The target is a winged helix-turn-helix domain-containing protein from Hyphomicrobiales.

Target sequence: MVVANGKFAVLTGSEALLVQRLAEVFPRVLTKEAALDWLYQFAAEGEEPEIKIIDVFICKARKKLDPIGVRIDTLWGKGYALAVDQKPVIIREAA

Starting antibody Fv, numbered sequentially along each chain: VH: QVQLVQSGAEVKKPGASVKVSCKASGYIFTEYFIHWVRQAPGQGLEWIGKIYPGNGRTHFNQKFEDRATLTVDRSTSTVYMELSSLRSEDTAVYYCAKLDSDDDDYWGQGTTVTVSS VL: DIQMTQSPSSLSASVGDRVTITCRTSGNVINYLAWYQQKPGKAPKLLIYNAKNLEDAVPSRFSGSGSGTDYTLTISSLQPEDFATYYCQHSLTIRWTFGGGTKVEIK

Folding the sequences together gives this model.
């Protein structure tokens, strides 16, 4: 789960992995290729995640994080980043 | 300014190995993939594979998985491509490139590898 | 693996002609397709990314179109400097593939 602003959100496995990585590289950009590589290491043998799924999981994560005040920015031509004007987020292994 | 500078031309005999270097500068080396692409004389572009310097993880075209090795030296911002068990059809120009699906491309100058008896 | 088939393999055209090059993919690449230009003795240069987006400093006579498994690069008015070989390339998954190339010769 993600904890911020006295609130929490529960993300699915892949959503949580992506948000964890965004927090680790903050305030820098996570390129979509780097995000794909990150998820690829957790994929079942023989699965080949498509780069489009990064956008899908970011979209799902945004919907769950908006109520707790955590924003993910899209940096066109680059990838995604946590908004630079927000407080540090805490990711917990709850799911 | 992003720059990729490759090592010089190589002449090898069949069965040998070759190791080509690619030194990167002008960007955060550990945050972007370096791709390797080759082109045999008069032929098209062929994607060999890529390496993420941040974690050393590699992904290959299945054709090359058994013979190609990509490594990184983070202290010198340099990627290495090694191709083993060389054959005459491995004669090509080998490029390293900083490619991203949504960003500018940057290519090394190319390294000619010639495999002949 | 997704196979990329370009056609034609070569063509000859006059300055000012409209040139169309096609790329057919064995599976849906969902517009994760790029077009590269390569002149003899030079590294390739990106022209179009994500099927339709023109790279910076690329002349507006270049355009990309298509979807699914059928993609097209168009040069609206061929110029002498457009003599080159053109490649499509997909980035749908972690492993990439180039098409076989289309050589454009100026008459």
């Amino acid at each position: 789960m993600v904890v911020a602003n006295g609130k929490f959100a529960v993300l699915t496995g892949s959503e949580a992995l992506l948000v964890q990585r965004l927090a680790e590289v903050f305030p820098r950009v996570l390129t979509k290729e780097a995000a794909l590589d990150w998820l690829y290491q957790f994929a079942a043998e023989g699965e080949e995640p498509e780069i489009k799924i990064i956008d899908v999981f970011i979209c799902k994560a945004r919907k769950k994080l908006d109520p707790i005040g955590v924003r993910i920015d899209t940096l066109w031509g680059k990838g995604y980043a946590l908004a630079v004007d927000q407080k540090p987020v805490i990711i917990r292994e709850a799911a | 300014q992003v720059q990729l500078v490759q090592s010089g031309a190589e002449v090898k005999k069949p069965g040998a190995s070759v190791k080509v270097s690619c030194k990167a500068s002008g960007y955060i080396f550990t945050e972007y993939f370096i791709h390797w692409v080759r082109q045999a004389p008069g032929q098209g572009l062929e994607w060999i594979g890529k390496i993420y310097p941040g974690n050393g993880r590699t992904h290959f075209n299945q054709k090359f998985e058994d013979r190609a090795t990509l490594t990184v030296d983070r202290s010198t911002s340099t990627v290495y491509m090694e191709l083993s068990s060389l054959r005459s059809e491995d004669t090509a120009v080998y490029y390293c490139a900083k490619l991203d699906s949504d960003d500018d491309d940057y290519w090394g100058q190319g390294t000619t590898v010639t495999v002949s008896s | 693996d997704i196979q990329m088939t370009q056609s034609p393999s070569s063509l000859s055209a006059s300055v000012g002609d409209r040139v169309t090059i096609t790329c057919r993919t064995s599976g849906n690449v969902i517009n994760y397709l790029a077009w590269y230009q390569q002149k003899p003795g030079k590294a390739p240069k990106l022209l179009i990314y994500n099927a339709k987006n023109l790279e910076d400093a690329v002349p507006s006579r270049f355009s990309g179109s298509g979807s699914g498994t059928d993609y097209t690069l168009t040069i609206s008015s061929l110029q002498p400097e457009d003599f080159a070989t053109y490649y499509c390339q997909h980035s749908l998954t972690i492993r990439w593939t180039f098409g076989g190339g289309t050589k454009v010769e100026i008459k």

All structures and outcomes here are computed rather than measured, so every effect on binding is a prediction.

## Design 1: L:W96N

L:W96N replaces a CDR-L3 tryptophan that rests against target E33 (H: and L: mark the binder's heavy and light chains, and target residues have no prefix). Computed binding goes down, and the starting design remains the incumbent. Asparagine only grazes E33, and L:T93 loses its contact with E50. The small amide probably leaves empty some of the space that the ring fills.

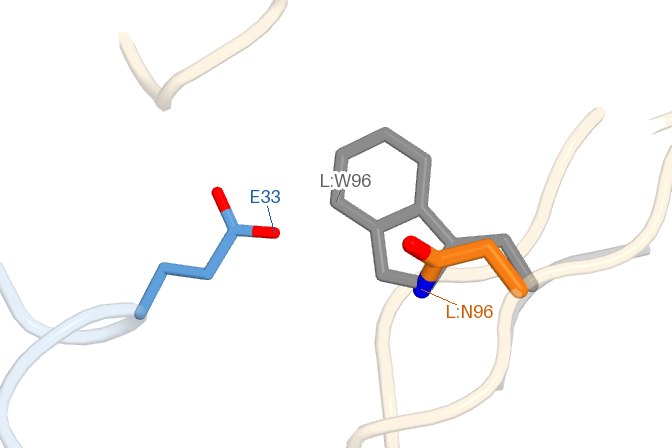
L:W96N beside E33, with the old side chain in gray, the new one in orange and the target in blue. Dashes in these pictures mark polar contacts in a single prediction; the discussion ignores those that don't recur across predictions.

## Design 2: H:Y32Q/L:T93I/L:I94T

These substitutions replace H:Y32 in CDR-H1, which lies against T31, and two CDR-L3 residues: L:T93, which contacts E50, and L:I94, which meets L36, D37 and Y40. The design scores far below the incumbent and is dropped. It cannot be placed on the target with confidence, so its contacts are unknown. Loss of aromatic and aliphatic packing is a plausible cause, but no single substitution can be blamed.

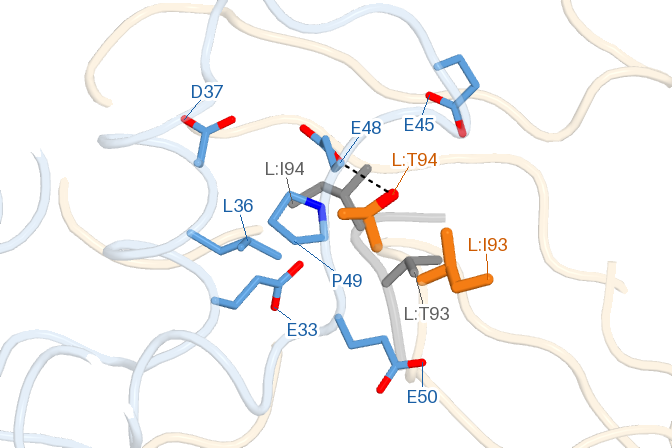
L:I94T and L:T93I, with target residues including L36, D37, E48 and E50.

## Design 3: H:E31D

H:E31D shortens a CDR-H1 glutamate that lies against R28 and forms a salt bridge with it. The substitution is predicted to be helpful, and this design becomes the incumbent. Aspartate keeps both interactions, while H:R57 stops packing against D37. The shorter side chain may hold the same charge pair at a lower cost in flexibility, though the contacts alone do not explain the gain.

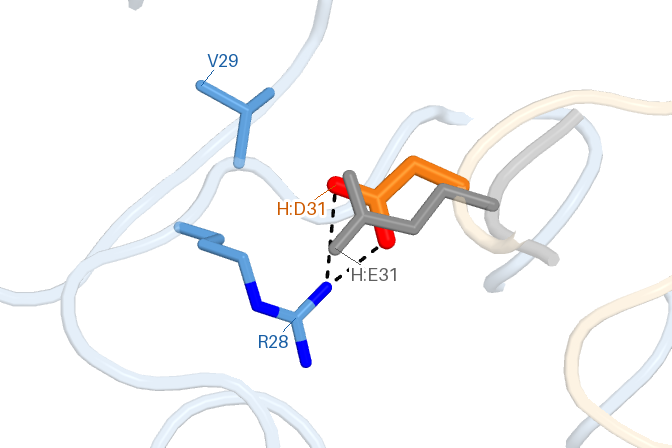
H:E31D with target R28 and V29.

## Design 4: H:F33R

H:F33R puts a positive charge in CDR-H1, where phenylalanine covers E33 and D37. The result is a poorer predicted binder and is not kept. Arginine still contacts both residues, adding a salt bridge to D37 and a hydrogen bond to the E33 backbone, and H:T30 and H:Y52 gain hydrogen bonds to R21. However, H:K50 switches its salt bridge from E33 to D37, while H:N55 and H:R57 lose their polar links to D37. The new charge appears to disrupt a network that already serves these acids.

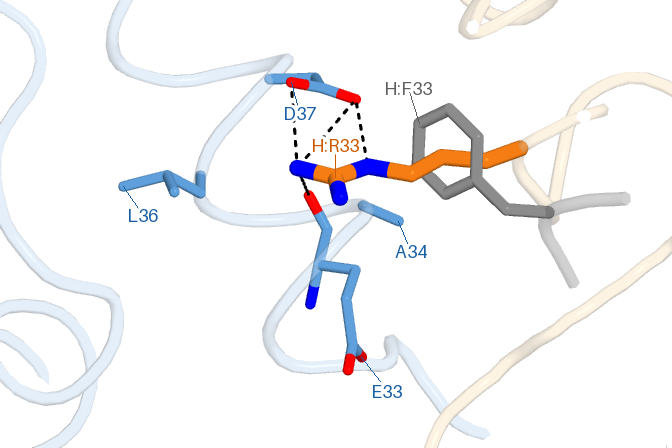
H:F33R with target E33, A34, L36 and D37.

## Design 5: H:I34M/L:I30Y/L:L92I

H:I34 in CDR-H1 has no lasting target contact, and L:I30 in CDR-L1 touches K52. L:L92 in CDR-L3 lies against E50 and shares a backbone hydrogen bond with I51. With all three replaced, computed binding goes up, and the set is carried forward.

L:Y30 stays against K52, and L:I92 reaches K52 while keeping the leucine's interactions. H:M34 remains off the target. Nearby, L:T93 shifts from E50 to E48, and L:R95 loses its salt bridge to E48. Closer packing around K52 may account for the gain, but the individual effects are not separated.

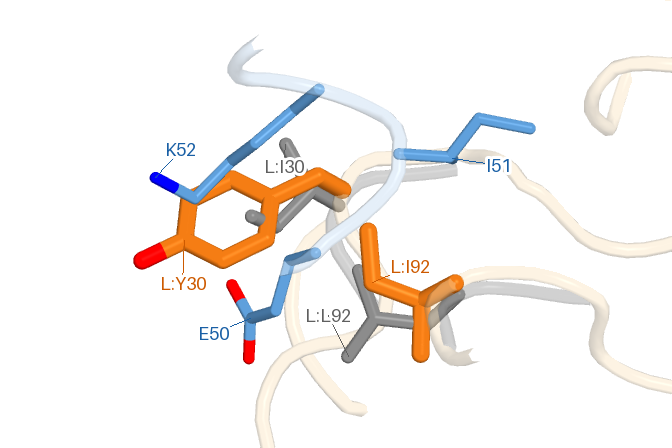
L:L92I and L:I30Y with target E50, I51 and K52.

## Design 6: H:S101T/H:D102E/L:E55A

Two CDR-H3 residues change, along with L:E55 in CDR-L2. Of these, only H:D102 steadily touches the target in the incumbent, at G77. The design scores about level with the incumbent, which stays. H:E102 keeps the G77 contact and forms a salt bridge with K32, H:T101 brushes I51, and L:A55 makes no steady contact. L:Y32 also gains a hydrogen bond to D55. The added polar interactions may only repay the cost of removing water from these groups.

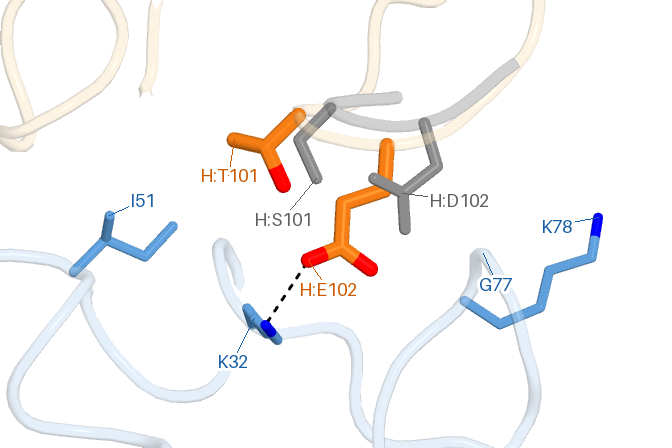
H:D102E and H:S101T with target K32, I51, G77 and K78.

## Design 7: H:N55R

H:N55R replaces a CDR-H2 asparagine that hydrogen-bonds to D37. Computed binding is essentially unchanged, and the incumbent stands. Arginine pairs with the charge of D37, bonds to its backbone and engages Q41. H:Y52 now touches D37, and H:R57 bonds to the backbones of Q41 and A43. Losses elsewhere may cancel these gains: H:D31 no longer packs against R28, and E33 loses its hydrogen bond from H:H35 and its packing with H:K50.

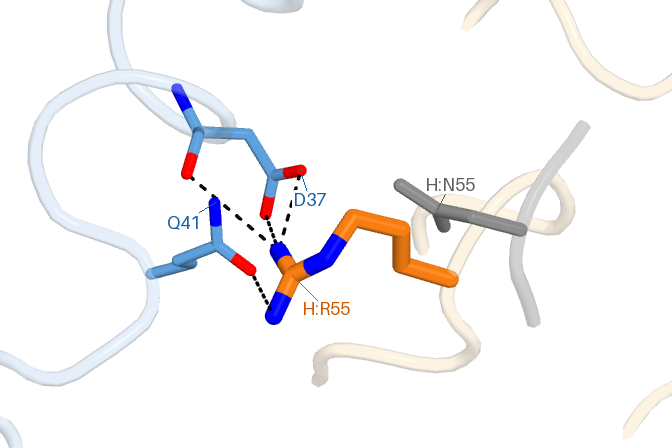
H:N55R with target D37 and Q41.

## Design 8: H:K50G/L:S91D/L:I92Y

In the incumbent, H:K50 of CDR-H2 forms a salt bridge with E33. In CDR-L3, L:S91 skims I51, and L:I92 contacts E50, K52 and the I51 backbone. The triple substitution is far inferior by the score and is discarded. No reliable complex emerges, so any explanation is tentative. The design removes a partner of E33, adds an acid near an acidic surface and enlarges L:92, and any of these could contribute.

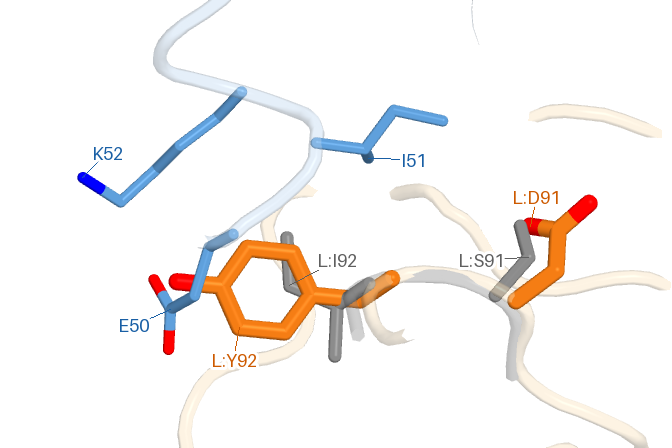
L:I92Y and L:S91D laid onto the earlier design's pose, with target E50, I51 and K52.

## Design 9: L:I92W

L:I92W alone changes the isoleucine that lies against E50 and K52 and bonds to the I51 backbone. It is predicted to be very harmful, so isoleucine is retained. Tryptophan keeps the backbone bond and touches all three residues, but L:Y30 loses its contact with K52. The bulky ring probably crowds a site better suited to leucine or isoleucine, so wider contact need not mean a better fit.

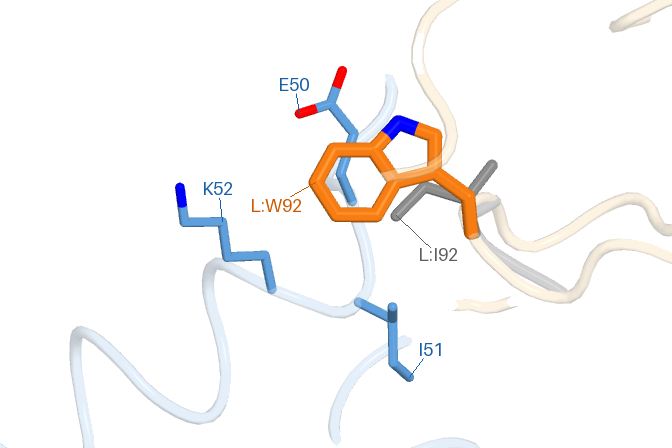
L:I92W with target E50, I51 and K52.

## Design 10: H:H35N/H:D102T/L:R95G

This design alters H:H35 in CDR-H1, which hydrogen-bonds to E33, and H:D102, which rests on G77. It also alters L:R95 in CDR-L3, which lightly touches Y40 and E48. Computed binding falls sharply, and the incumbent is unchanged. The modelled placement is too uncertain to show new contacts. Weaker bonding to E33, lost charge in CDR-H3 and a CDR-L3 loosened by glycine are all possible causes.

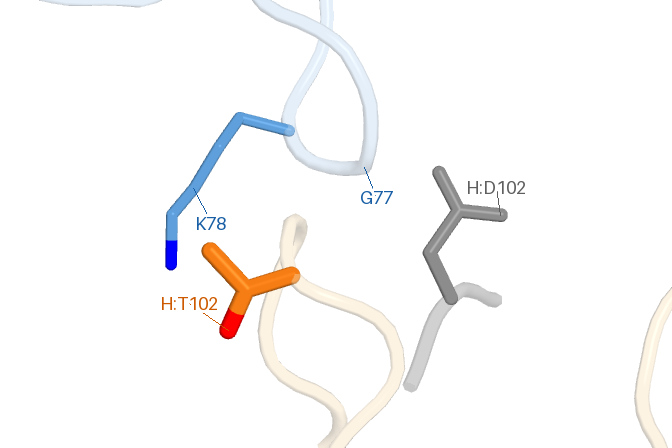
H:D102T laid onto the earlier design's pose, with target G77 and K78.

## Design 11: H:N55R/H:D102E/L:E55A

Substitutions from designs 6 and 7 are combined, without H:S101T. Beforehand, H:N55 bonds to D37, H:D102 touches G77, and L:E55 has no steady partner on the target. The combination scores above the incumbent and replaces it.

H:R55 forms a salt bridge with D37 and both packs against and hydrogen-bonds to Q41, with the same surrounding gains and losses as in design 7. H:E102 stays on G77 and adds a backbone-to-backbone hydrogen bond there, while L:A55 remains out of contact. Since neither earlier design shifts the score appreciably, small benefits at separate sites may be adding up, or omitting H:S101T may matter.

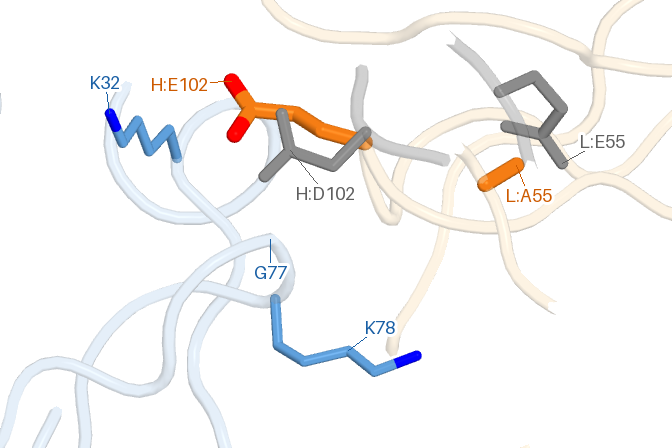
H:D102E and L:E55A with target K32, G77 and K78.

## Design 12: L:Y30D

L:Y30D exchanges the CDR-L1 tyrosine lying against K52 for an acid. The substitution is predicted to be harmless but brings no gain, and tyrosine stays. Aspartate keeps the K52 contact and adds a salt bridge, yet it also sits close to E50. Attraction to the lysine and repulsion from the glutamate probably offset each other.

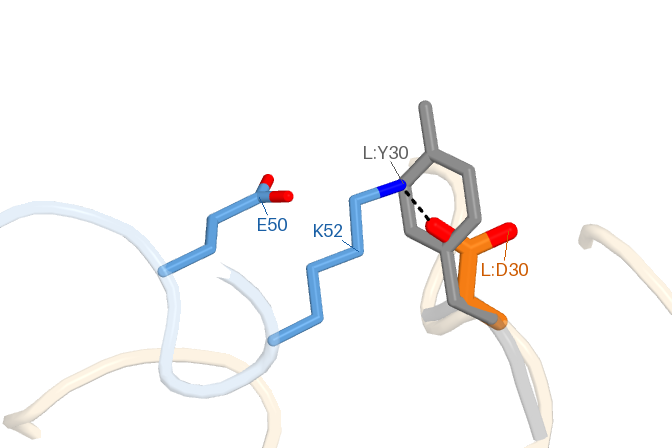
L:Y30D with target E50 and K52.

## Design 13: L:S91R

L:S91R lengthens a CDR-L3 serine that has only marginal contact with E33 and I51. The design is neither a better nor a poorer predicted binder and is not adopted. Arginine forms a salt bridge with E33, and the heavy chain gains packing against R28, W38 and Q41. Because H:K50 already pairs with E33, another positive partner may have little to add.

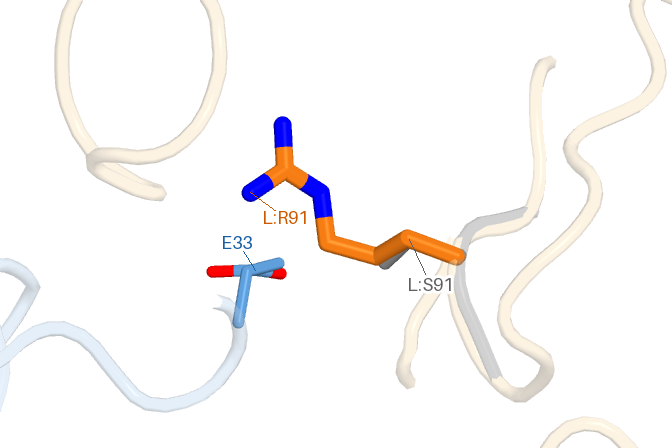
L:S91R with target E33.

## Design 14: L:R95Y

L:R95Y removes a CDR-L3 arginine that, in the incumbent, forms a salt bridge with E45. Computed binding holds steady, and arginine is kept. Tyrosine hydrogen-bonds to E45 and the G46 backbone and lies against G46, while L:W96 settles onto E33. These interactions appear to be a roughly even trade for the charge pair.

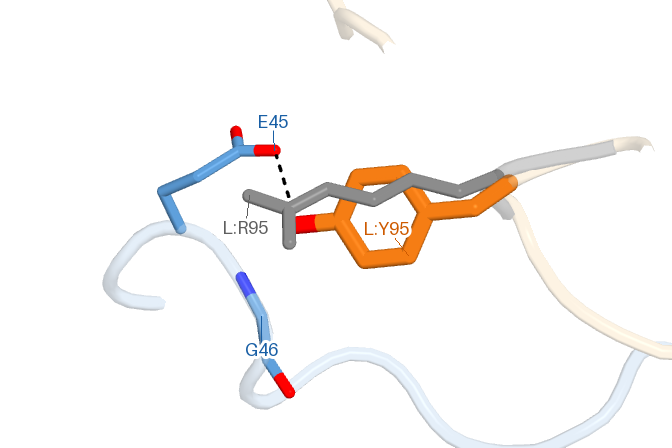
L:R95Y with target E45 and G46.

## Design 15: H:D103S

H:D103S replaces a CDR-H3 aspartate that contacts G77 and K78, with a backbone hydrogen bond to the former and a salt bridge to the latter. The design is about equal by the score, leaving the incumbent in place. Serine gives up K78 but keeps the backbone bond and adds another hydrogen bond to G77, which may compensate. Elsewhere, H:R55 touches W38 and approaches the like-charged R21, and H:D100 sits near the like-charged E33.

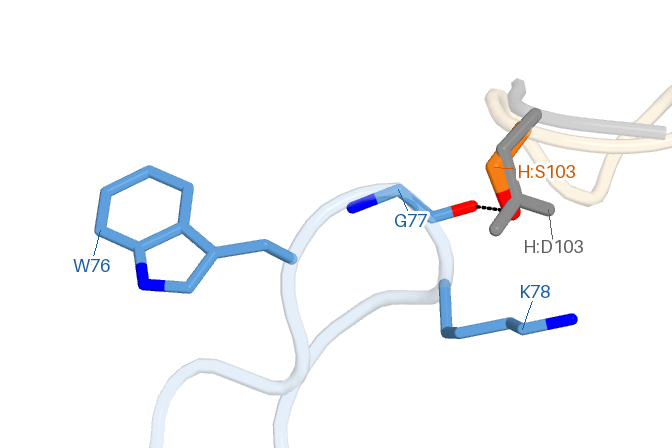
H:D103S with target W76, G77 and K78.

## Design 16: H:Y52R/L:T93H/L:W96Y

H:Y52 in CDR-H2 lies across A34 and D37, while L:T93 and L:W96 only graze E50 and E33, respectively. Replacing all three gives a much poorer predicted binder, which is rejected. H:R52 forms a salt bridge with D37 but loses the ring's packing and comes close to R21. L:H93 contacts E50, L:Y96 touches and hydrogen-bonds to E33, and H:R57 bonds to the Y40 backbone, while L:I92 loses K52. Repulsion from R21 and lost packing may outweigh the new bonds, though no substitution is tested alone.

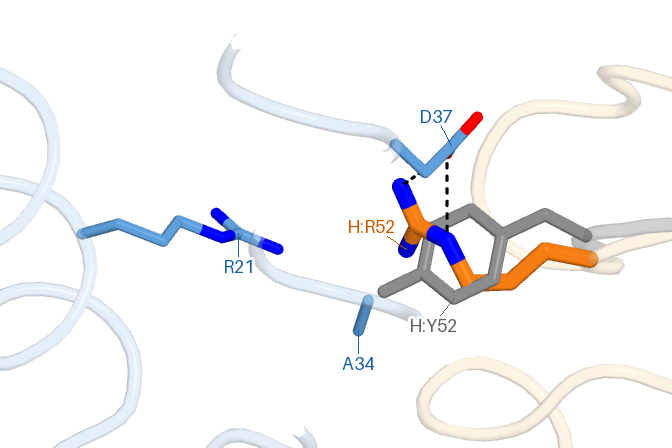
H:Y52R with target R21, A34 and D37.

## Final design and target preferences

Design 11 is the best overall, scoring far above the start with a confidently predicted interface. It carries H:E31D/H:I34M/H:N55R/H:D102E and L:I30Y/L:E55A/L:L92I.

Final sequence: VH: QVQLVQSGAEVKKPGASVKVSCKASGYIFTDYFMHWVRQAPGQGLEWIGKIYPGRGRTHFNQKFEDRATLTVDRSTSTVYMELSSLRSEDTAVYYCAKLDSEDDDYWGQGTTVTVSS VL: DIQMTQSPSSLSASVGDRVTITCRTSGNVYNYLAWYQQKPGKAPKLLIYNAKNLADAVPSRFSGSGSGTDYTLTISSLQPEDFATYYCQHSITIRWTFGGGTKVEIK

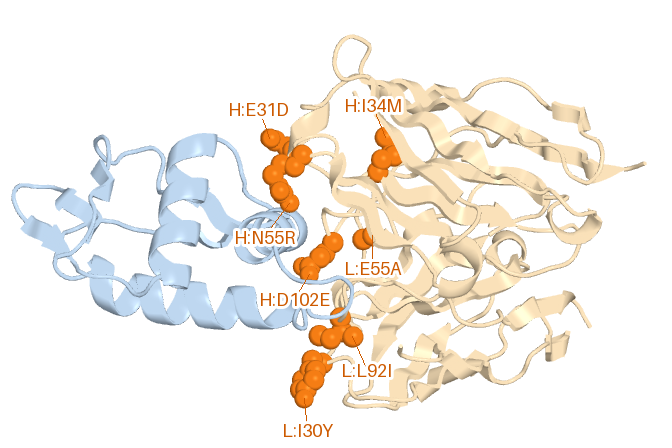
The final complex, with the target in pale blue, the binder in pale orange and side chains that differ from the start as orange spheres.

The predictions favor charges matched to each patch of the target. Aspartate at H:31 pairs with R28 and is preferred to glutamate, the only gain traced to a single substitution. Basic residues at H:50, H:55 and H:57 meet E33, D37 and E48. An acidic CDR-H3 faces K78 and bonds to G77 through the backbone at H:102 and H:103, although serine serves about as well at H:103.

They also favor aromatic rings at H:32, H:33 and H:52 over the stretch from T31 to D37. Around E50, I51 and K52, the preferred arrangement is a medium aliphatic residue at L:92 with its backbone bond to I51, flanked by L:Y32 and L:Y30. There is latitude at L:30, L:91 and L:95, where aspartate, arginine and tyrosine, respectively, leave computed binding about the same.

The predictions disfavor tryptophan at L:92, asparagine in place of the ring at L:96, and arginine at H:33. Combinations that strip established contacts from both chains at once also fare badly, and a new salt bridge does not reliably improve predicted binding when it displaces existing partners or sits beside a like charge.